Q: What is the target, and what is the starting design?

A: The target is a putative PKNOX2-like homeobox protein from Penaeus, possibly just one domain: MNASLSASDSRRRTHQHPREAIEVLTAWLTEHRDHPYPDDDQKASLVRRTGLSTQQVGHWFTNARRRLLPKLRADLTKE

The binder is a 126-residue nanobody: QVQLQESGGGLVMTGGSLRLSCAVSGRTIHVIAVAWFRQAPGKEREFVSGMFLDDGSTYSADSVKDRFTISRDKTKNTVYLQMNSLKPEDTAVYYCAAGLDVLIDIRGPAEDYDYWGQGTQVTVSS

Predicted complex (target, then binder):
Amino acid sequence: MNASLSASDSRRRTHQHPREAIEVLTAWLTEHRDHPYPDDDQKASLVRRTGLSTQQVGHWFTNARRRLLPKLRADLTKE
Amino acid sequence: QVQLQESGGGLVMTGGSLRLSCAVSGRTIHVIAVAWFRQAPGKEREFVSGMFLDDGSTYSADSVKDRFTISRDKTKNTVYLQMNSLKPEDTAVYYCAAGLDVLIDIRGPAEDYDYWGQGTQVTVSS
Repeated sequence: MNASLSASDSRRRTHQHPREAIEVLTAWLTEHRDHPYPDDDQKASLVRRTGLSTQQVGHWFTNARRRLLPKLRADLTKE
Repeated sequence: QVQLQESGGGLVMTGGSLRLSCAVSGRTIHVIAVAWFRQAPGKEREFVSGMFLDDGSTYSADSVKDRFTISRDKTKNTVYLQMNSLKPEDTAVYYCAAGLDVLIDIRGPAEDYDYWGQGTQVTVSS
């Protein structure tokens, strides 16, 4: 029985924390798909809302602009 | 908001083959990766094979990479797991899972996947 078992479980993150963070970031990207580059204030807000580090948020956007943004733009051009 | 439905499980003899299907529906535009996991009685859920949906790249656990192939039919939003040369140790409930994080490690733990199917039983007899 390790005193840190609860802490270890917390560090593994529940599904809600990672999913909530992803949803916040994805919603922001969807809303700003025409200019998908958060400025410093926007990034700070996203960091606070997600609990991720500034580096993690930045890395997410670098990958999302490549992997997700094209799908978001294509979906919105359907009329 | 993503639903996954597995099918294709059953009883098969050692050396036989099965193809599992995972139908993905709902808000599929946000799905970054689909992976198959399996869970044998008394064991933890383990990664089997996965695919990134943006570029189609695939990854399989070393124990199955020569025998199992993951593939996709974009027109049906369906991911497949072709399982060849089946062995009794492959007996398990097989689950498909969808990950939404663009940073997902496709070989990562089950906790990194956001939506799950209910599973399909595969039983390999001697």

All structures and binding effects here are computed predictions, with no experimental measurements behind them. Numbering is sequential along each chain, and mutations are always in the binder.

Q: How does it sit?

A: Its three binding loops meet a helical surface. In CDR1, Ile29, His30 and Val31 reach the target's Thr26, Lys71, Leu72 and Asp75. In CDR2, Phe52 and Asp54 flank target Arg67. In CDR3, Asp101, Val102 and Leu103 cover the target's Ile22, His59, Trp60, Asn63 and Ala64.

Q: Does the first candidate, H30Q with D54N, show enhanced predicted affinity?

A: No, greatly diminished. His30 rests on target Thr26, and Asp54 forms a salt bridge with target Arg67, which neutral asparagine cannot keep. The candidate has no reliable pose, and either mutation could be responsible.

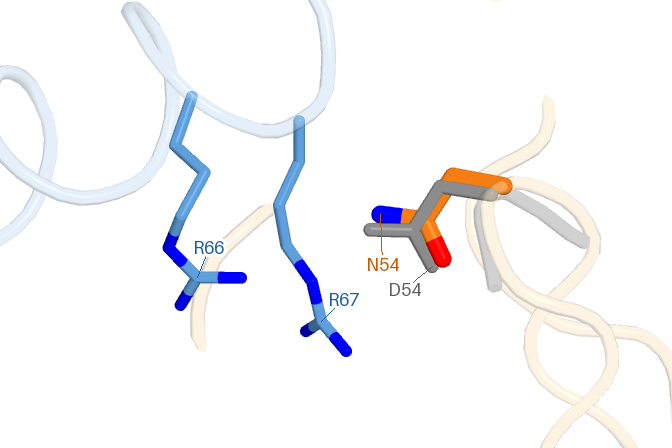
D54N overlaid on the earlier pose near Arg66 and Arg67, with the old side chain gray, the new one orange and target residues blue. The close-ups each come from a single predicted structure, whose polar contacts are dashed; the text counts only contacts that most of the models share.

Q: Would I32E be expected to raise or lower binding?

A: Lower it sharply, most likely. Ile32 in CDR1 only grazes target Arg67. Glutamate might seem a natural partner for arginine, but no clear pose emerges. Perhaps the loop needs a nonpolar residue here.

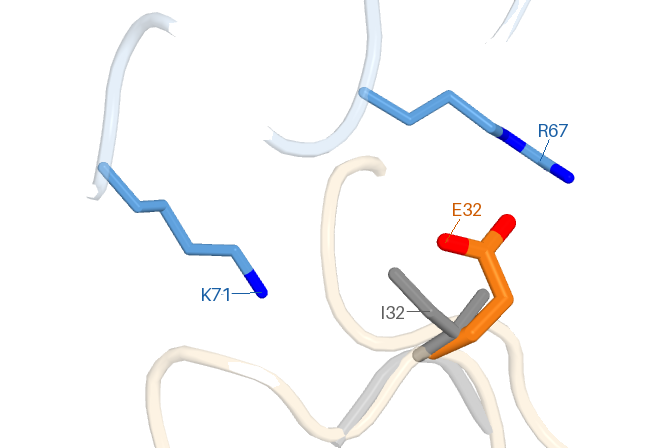
I32E overlaid on the earlier pose, near target Arg67 and Lys71.

Q: Would I29T with L103F hurt the binder's grip?

A: Yes, severely, by prediction. Ile29 lies against target Lys71, Leu72 and Asp75, and Leu103 against target His59 and Asn63. Threonine offers less nonpolar surface and phenylalanine needs more room; either might explain why the placement becomes uncertain.

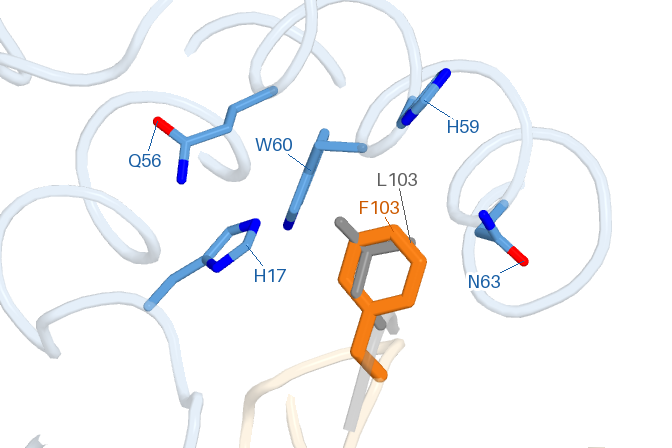
L103F with target His17, Gln56, His59, Trp60 and Asn63.

Q: Quick check on F52N: gain, loss or wash?

A: A predicted loss. Phe52 leans on target Arg67, whereas Asn52 finds no lasting contact and the binder sits differently. An aromatic face suits arginine's flat charged group, so the ring may help fix the orientation.

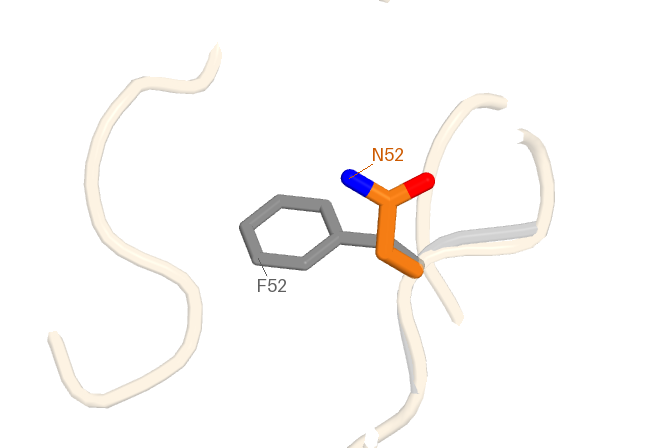
F52N with the old binder overlaid on the new pose and no target residue close enough to draw.

Q: Does F52D with D101S enhance computed affinity?

A: No, it diminishes it. The ring beside target Arg67 goes, along with the aspartate that touches target Ile22 and hydrogen-bonds to Trp60. With no dependable pose, nothing shows that the new acid pairs with the arginine.

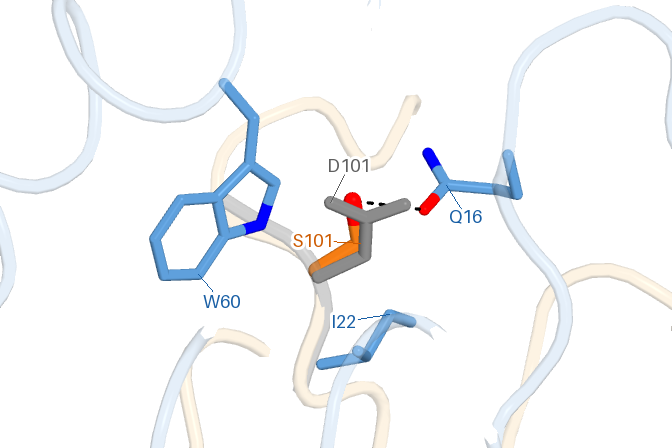
D101S with target Gln16, Ile22 and Trp60.

Q: Should D101I with V102I raise or lower binding?

A: Lower it a great deal, in the predictions. Isoleucine cannot accept Asp101's hydrogen bond from target Trp60. Val102 already nestles against target Trp60, Asn63 and Ala64, so extra bulk may crowd it. The new arrangement is unresolved.

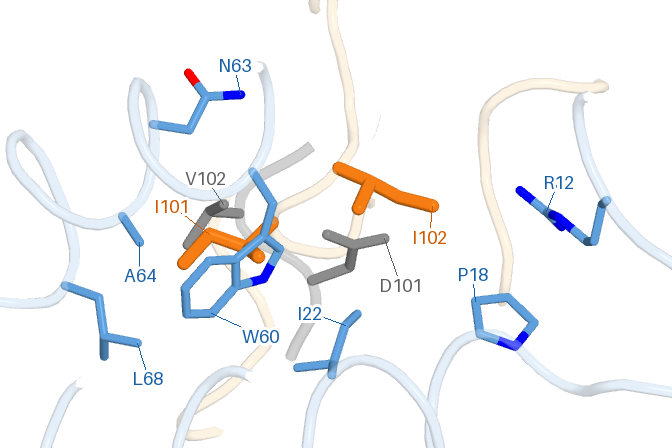
D101I and V102I with target residues including Ile22, Trp60, Asn63 and Ala64.

Q: Would E111K with Y115W hurt the grip?

A: No, predicted binding holds about steady. In CDR3, Glu111 has no persistent contact, and Lys111 merely brushes target Gln16. Trp115 lies more fully against target Arg19 than Tyr115 does, without evident net benefit. The starting design remains the current lead.

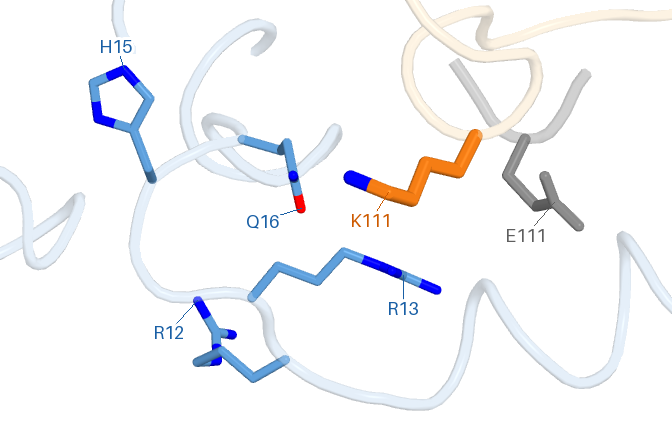
E111K with target Arg12, Arg13, His15 and Gln16.

Q: And D101E: gain, loss or wash?

A: A large predicted loss, with no trustworthy pose. Glutamate keeps the charge but is one carbon longer, which suggests that fitting against target Ile22 and bonding to Trp60 depend on aspartate's short reach.

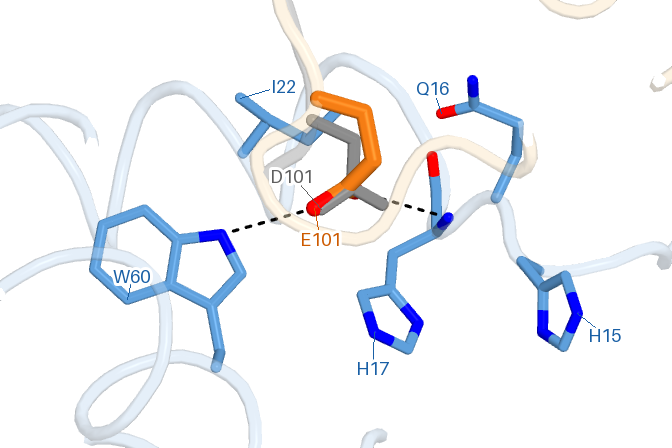
D101E with target His15, Gln16, His17, Ile22 and Trp60.

Q: Does Y113P show enhanced modelled affinity?

A: No, much diminished, and the pose is uncertain. Tyr113 has no regular target contact, so contacts don't explain this. Proline restricts the backbone and may distort CDR3.

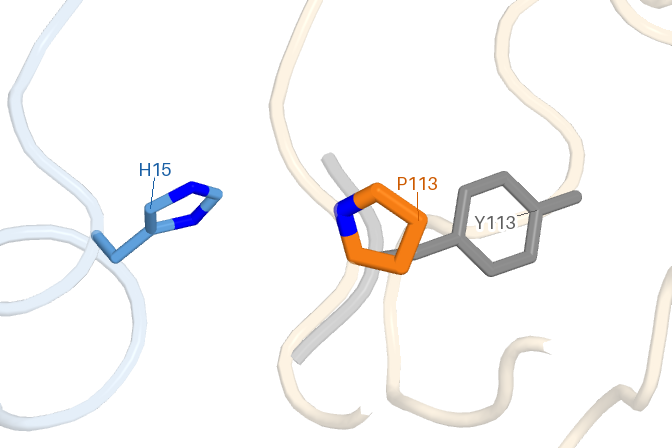
Y113P overlaid on the earlier pose, near target His15.

Q: Would I29N with H30S be expected to raise or lower binding?

A: Lower it, most likely. Ile29's nonpolar contact around target Leu72 and His30's ring against target Thr26 give way to polar side chains that plausibly cover this patch less well. No convincing pose results.

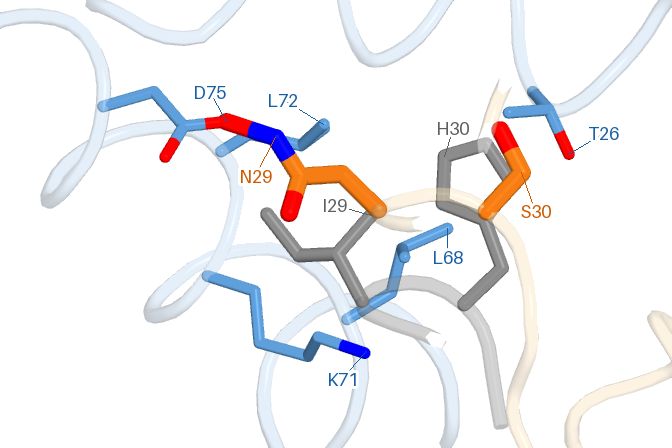
I29N and H30S with target Thr26, Leu68, Lys71, Leu72 and Asp75.

Q: Would L100I with L103F hurt the grip?

A: Yes, it is predicted to weaken, and the placement is unclear. Leu100 just skims target Ile22, while Leu103 sits against target His59 and Asn63. Both candidates carrying Phe103 fare poorly, hinting at a shape mismatch, though neither isolates it.

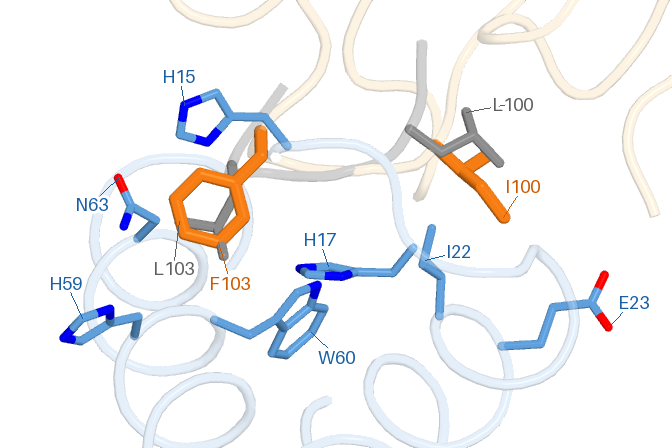
L103F and L100I with target residues including Ile22, His59 and Asn63.

Q: V102A with E111Y: gain, loss or wash?

A: A predicted gain, and the pair becomes the current lead. Ala102 keeps valine's contacts with target Trp60, Asn63 and Ala64, but its backbone hydrogen bond moves from target Arg67 to Asn63. Tyr111 lightly touches target Arg11, where glutamate had no stable partner.

Elsewhere, the binder's Ile32 settles against target Arg67, Asp55 forms a salt bridge with that arginine, and Asp101 hydrogen-bonds to target His17. The smaller alanine may let the loops seat better, but the mutations' effects are not separated.

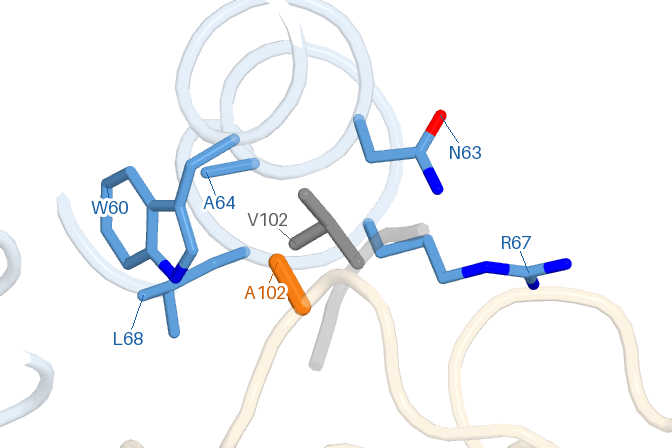
V102A with target Trp60, Asn63, Ala64, Arg67 and Leu68.

Q: Does F52I with Y111W enhance predicted affinity over the current lead?

A: No, it falls steeply. Ile52 scarcely reaches target Arg67, and Trp111 only brushes target Arg11 and Arg12. Ile32 gains contact with target Leu68, and the backbones of Ala102 and Ile104 bond to Arg67. However, Ala102's bond to target Asn63 goes, as do the salt bridges from Asp54 and Asp55. Phe52 may help hold the arginine where those acids can reach it.

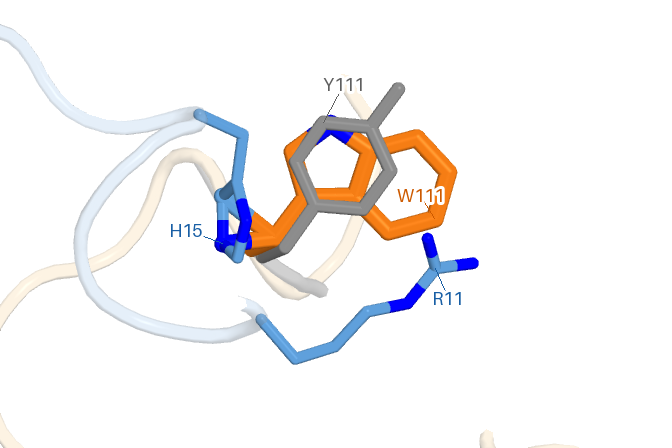
Y111W near target Arg11 and His15, with the old binder overlaid on the new pose.

Q: Should H30F with F52R raise or lower binding?

A: Lower it heavily, by prediction, leaving no credible pose. The ring against target Thr26 becomes more hydrophobic, while the ring against target Arg67 becomes a positive charge that could repel it.

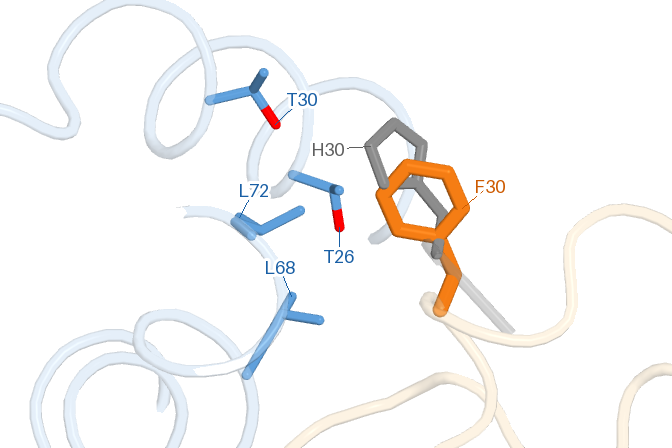
H30F with target Thr26, Thr30, Leu68 and Leu72.

Q: Would H30F alone hurt the grip?

A: No, it is predicted to improve it, and this candidate becomes the current lead. Phe30 keeps histidine's contact with target Thr26 and also reaches Leu72, a good partner for a nonpolar ring. That points to F52R as the previous candidate's problem.

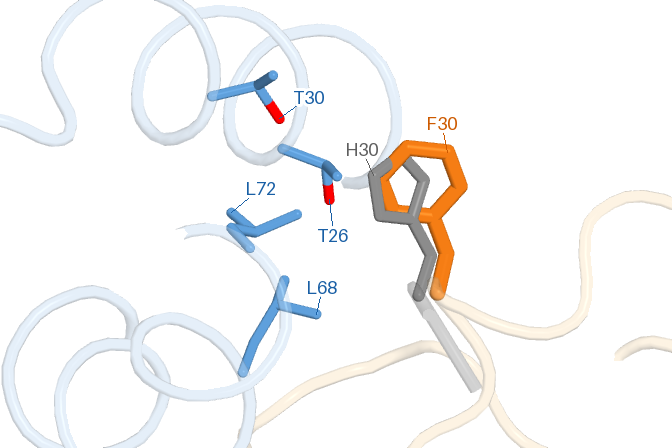
H30F with target Thr26, Thr30, Leu68 and Leu72.

Q: V31L with I32E: gain, loss or wash?

A: A large computed loss, with the pose unresolved. Val31's backbone hydrogen-bonds to target Lys71, a bond leucine could in principle keep. Ile32 now rests against target Arg67, and glutamate removes that nonpolar support.

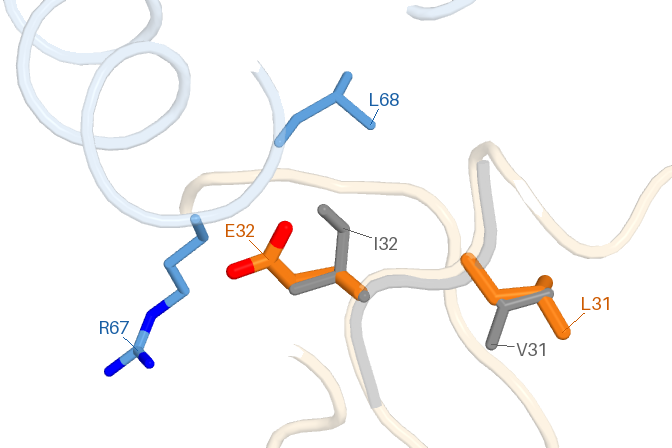
I32E and V31L overlaid on the earlier pose, near target Arg67 and Leu68.

Q: Does I32E with A110D show enhanced predicted affinity?

A: No, greatly diminished, again without a reliable pose. Ala110 has no consistent target contact, while Ile32 lies against target Arg67. Every candidate with Glu32 does much worse, including the single mutation, so it is the likelier cause.

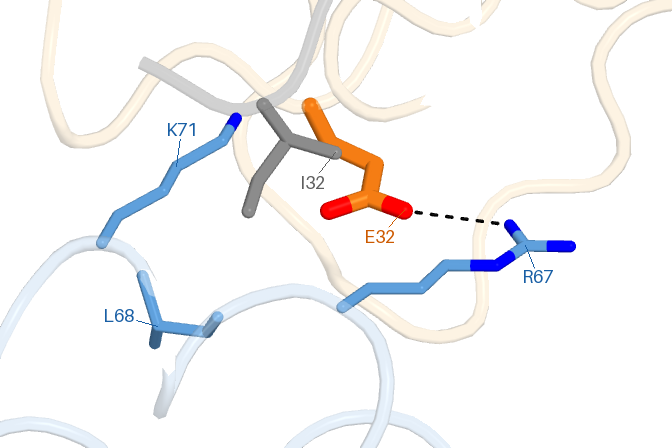
I32E with target Arg67, Leu68 and Lys71.

Q: Would Y111E with D114W be expected to raise or lower binding?

A: Raise it, most likely, making this the current lead. In the preceding lead, Tyr111 lies along target Arg12 and Arg13 and bonds to Arg12's backbone; the restored glutamate gives that up. Trp114 trades Asp114's backbone hydrogen bond to target Arg19 for contact with both Arg19 and Ile22. Tyr115 gains a hydrogen bond to Arg19, while Ala102 loses its bond to target Asn63. The broad tryptophan ring plausibly outweighs those losses, though it is not tried alone.

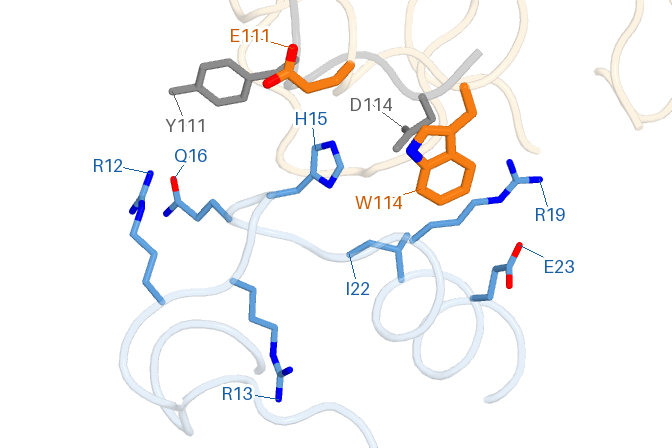
Y111E and D114W with target residues including Arg12, Arg13, Arg19 and Ile22.

Q: Would A102V with W114D hurt the grip?

A: Yes, predicted binding weakens. Val102 touches the same target residues as alanine and regains its backbone bond to target Arg67, and Phe30 picks up target Leu68. But Asp114 offers only a backbone bond to target Arg19, and both Asp55's salt bridge and Tyr115's hydrogen bond disappear. This supports Ala102 and Trp114 as a pair without dividing the credit.

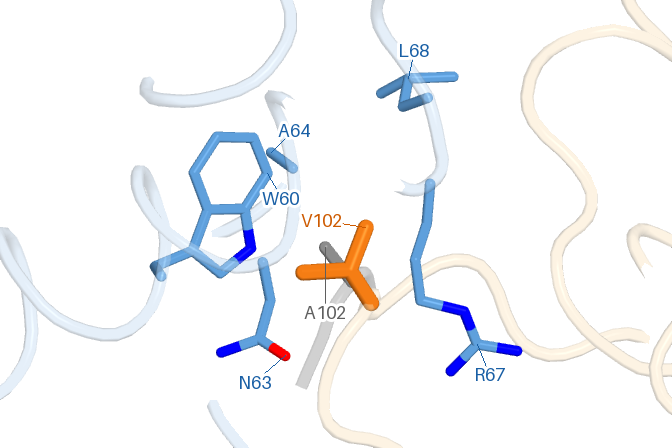
A102V with target Trp60, Asn63, Ala64, Arg67 and Leu68.

Q: Which design is best overall?

A: The current lead, carrying H30F, V102A and D114W, with position 111 back to glutamate. It is predicted to bind far better than the start, with moderate confidence in its interface.

Its sequence is: QVQLQESGGGLVMTGGSLRLSCAVSGRTIFVIAVAWFRQAPGKEREFVSGMFLDDGSTYSADSVKDRFTISRDKTKNTVYLQMNSLKPEDTAVYYCAAGLDALIDIRGPAEDYWYWGQGTQVTVSS

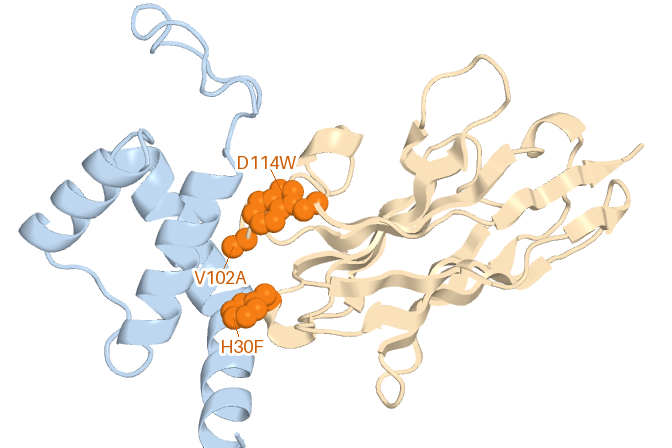
The final complex, with the target pale blue, the binder pale orange and side chains that differ from the start as orange spheres.

Q: What does this target want from a binder?

A: The predictions favor surrounding target Arg67 with aromatic Phe52, nonpolar Ile32 and acidic Asp54 and Asp55. In CDR1, they favor a hydrophobic ring at 30 against target Thr26 and Leu72, with the backbones of Ile29 and Val31 bonding to target Lys71.

In CDR3, they favor short, acidic Asp101 bonding to target His17 and Trp60, small Ala102 against Trp60, Asn63 and Ala64, and Leu103 beside target His59. Trp114 covers target Arg19 and Ile22, with Tyr115 bonding to that arginine.

They argue against replacing Phe52, lengthening Asp101, or placing glutamate at 32 or proline at 113. Polar residues at 29 and 30 and phenylalanine at 103 also look unfavorable, though only combinations support that. Opposite charge alone is a poor guide here, since side-chain shape and reach appear to matter too.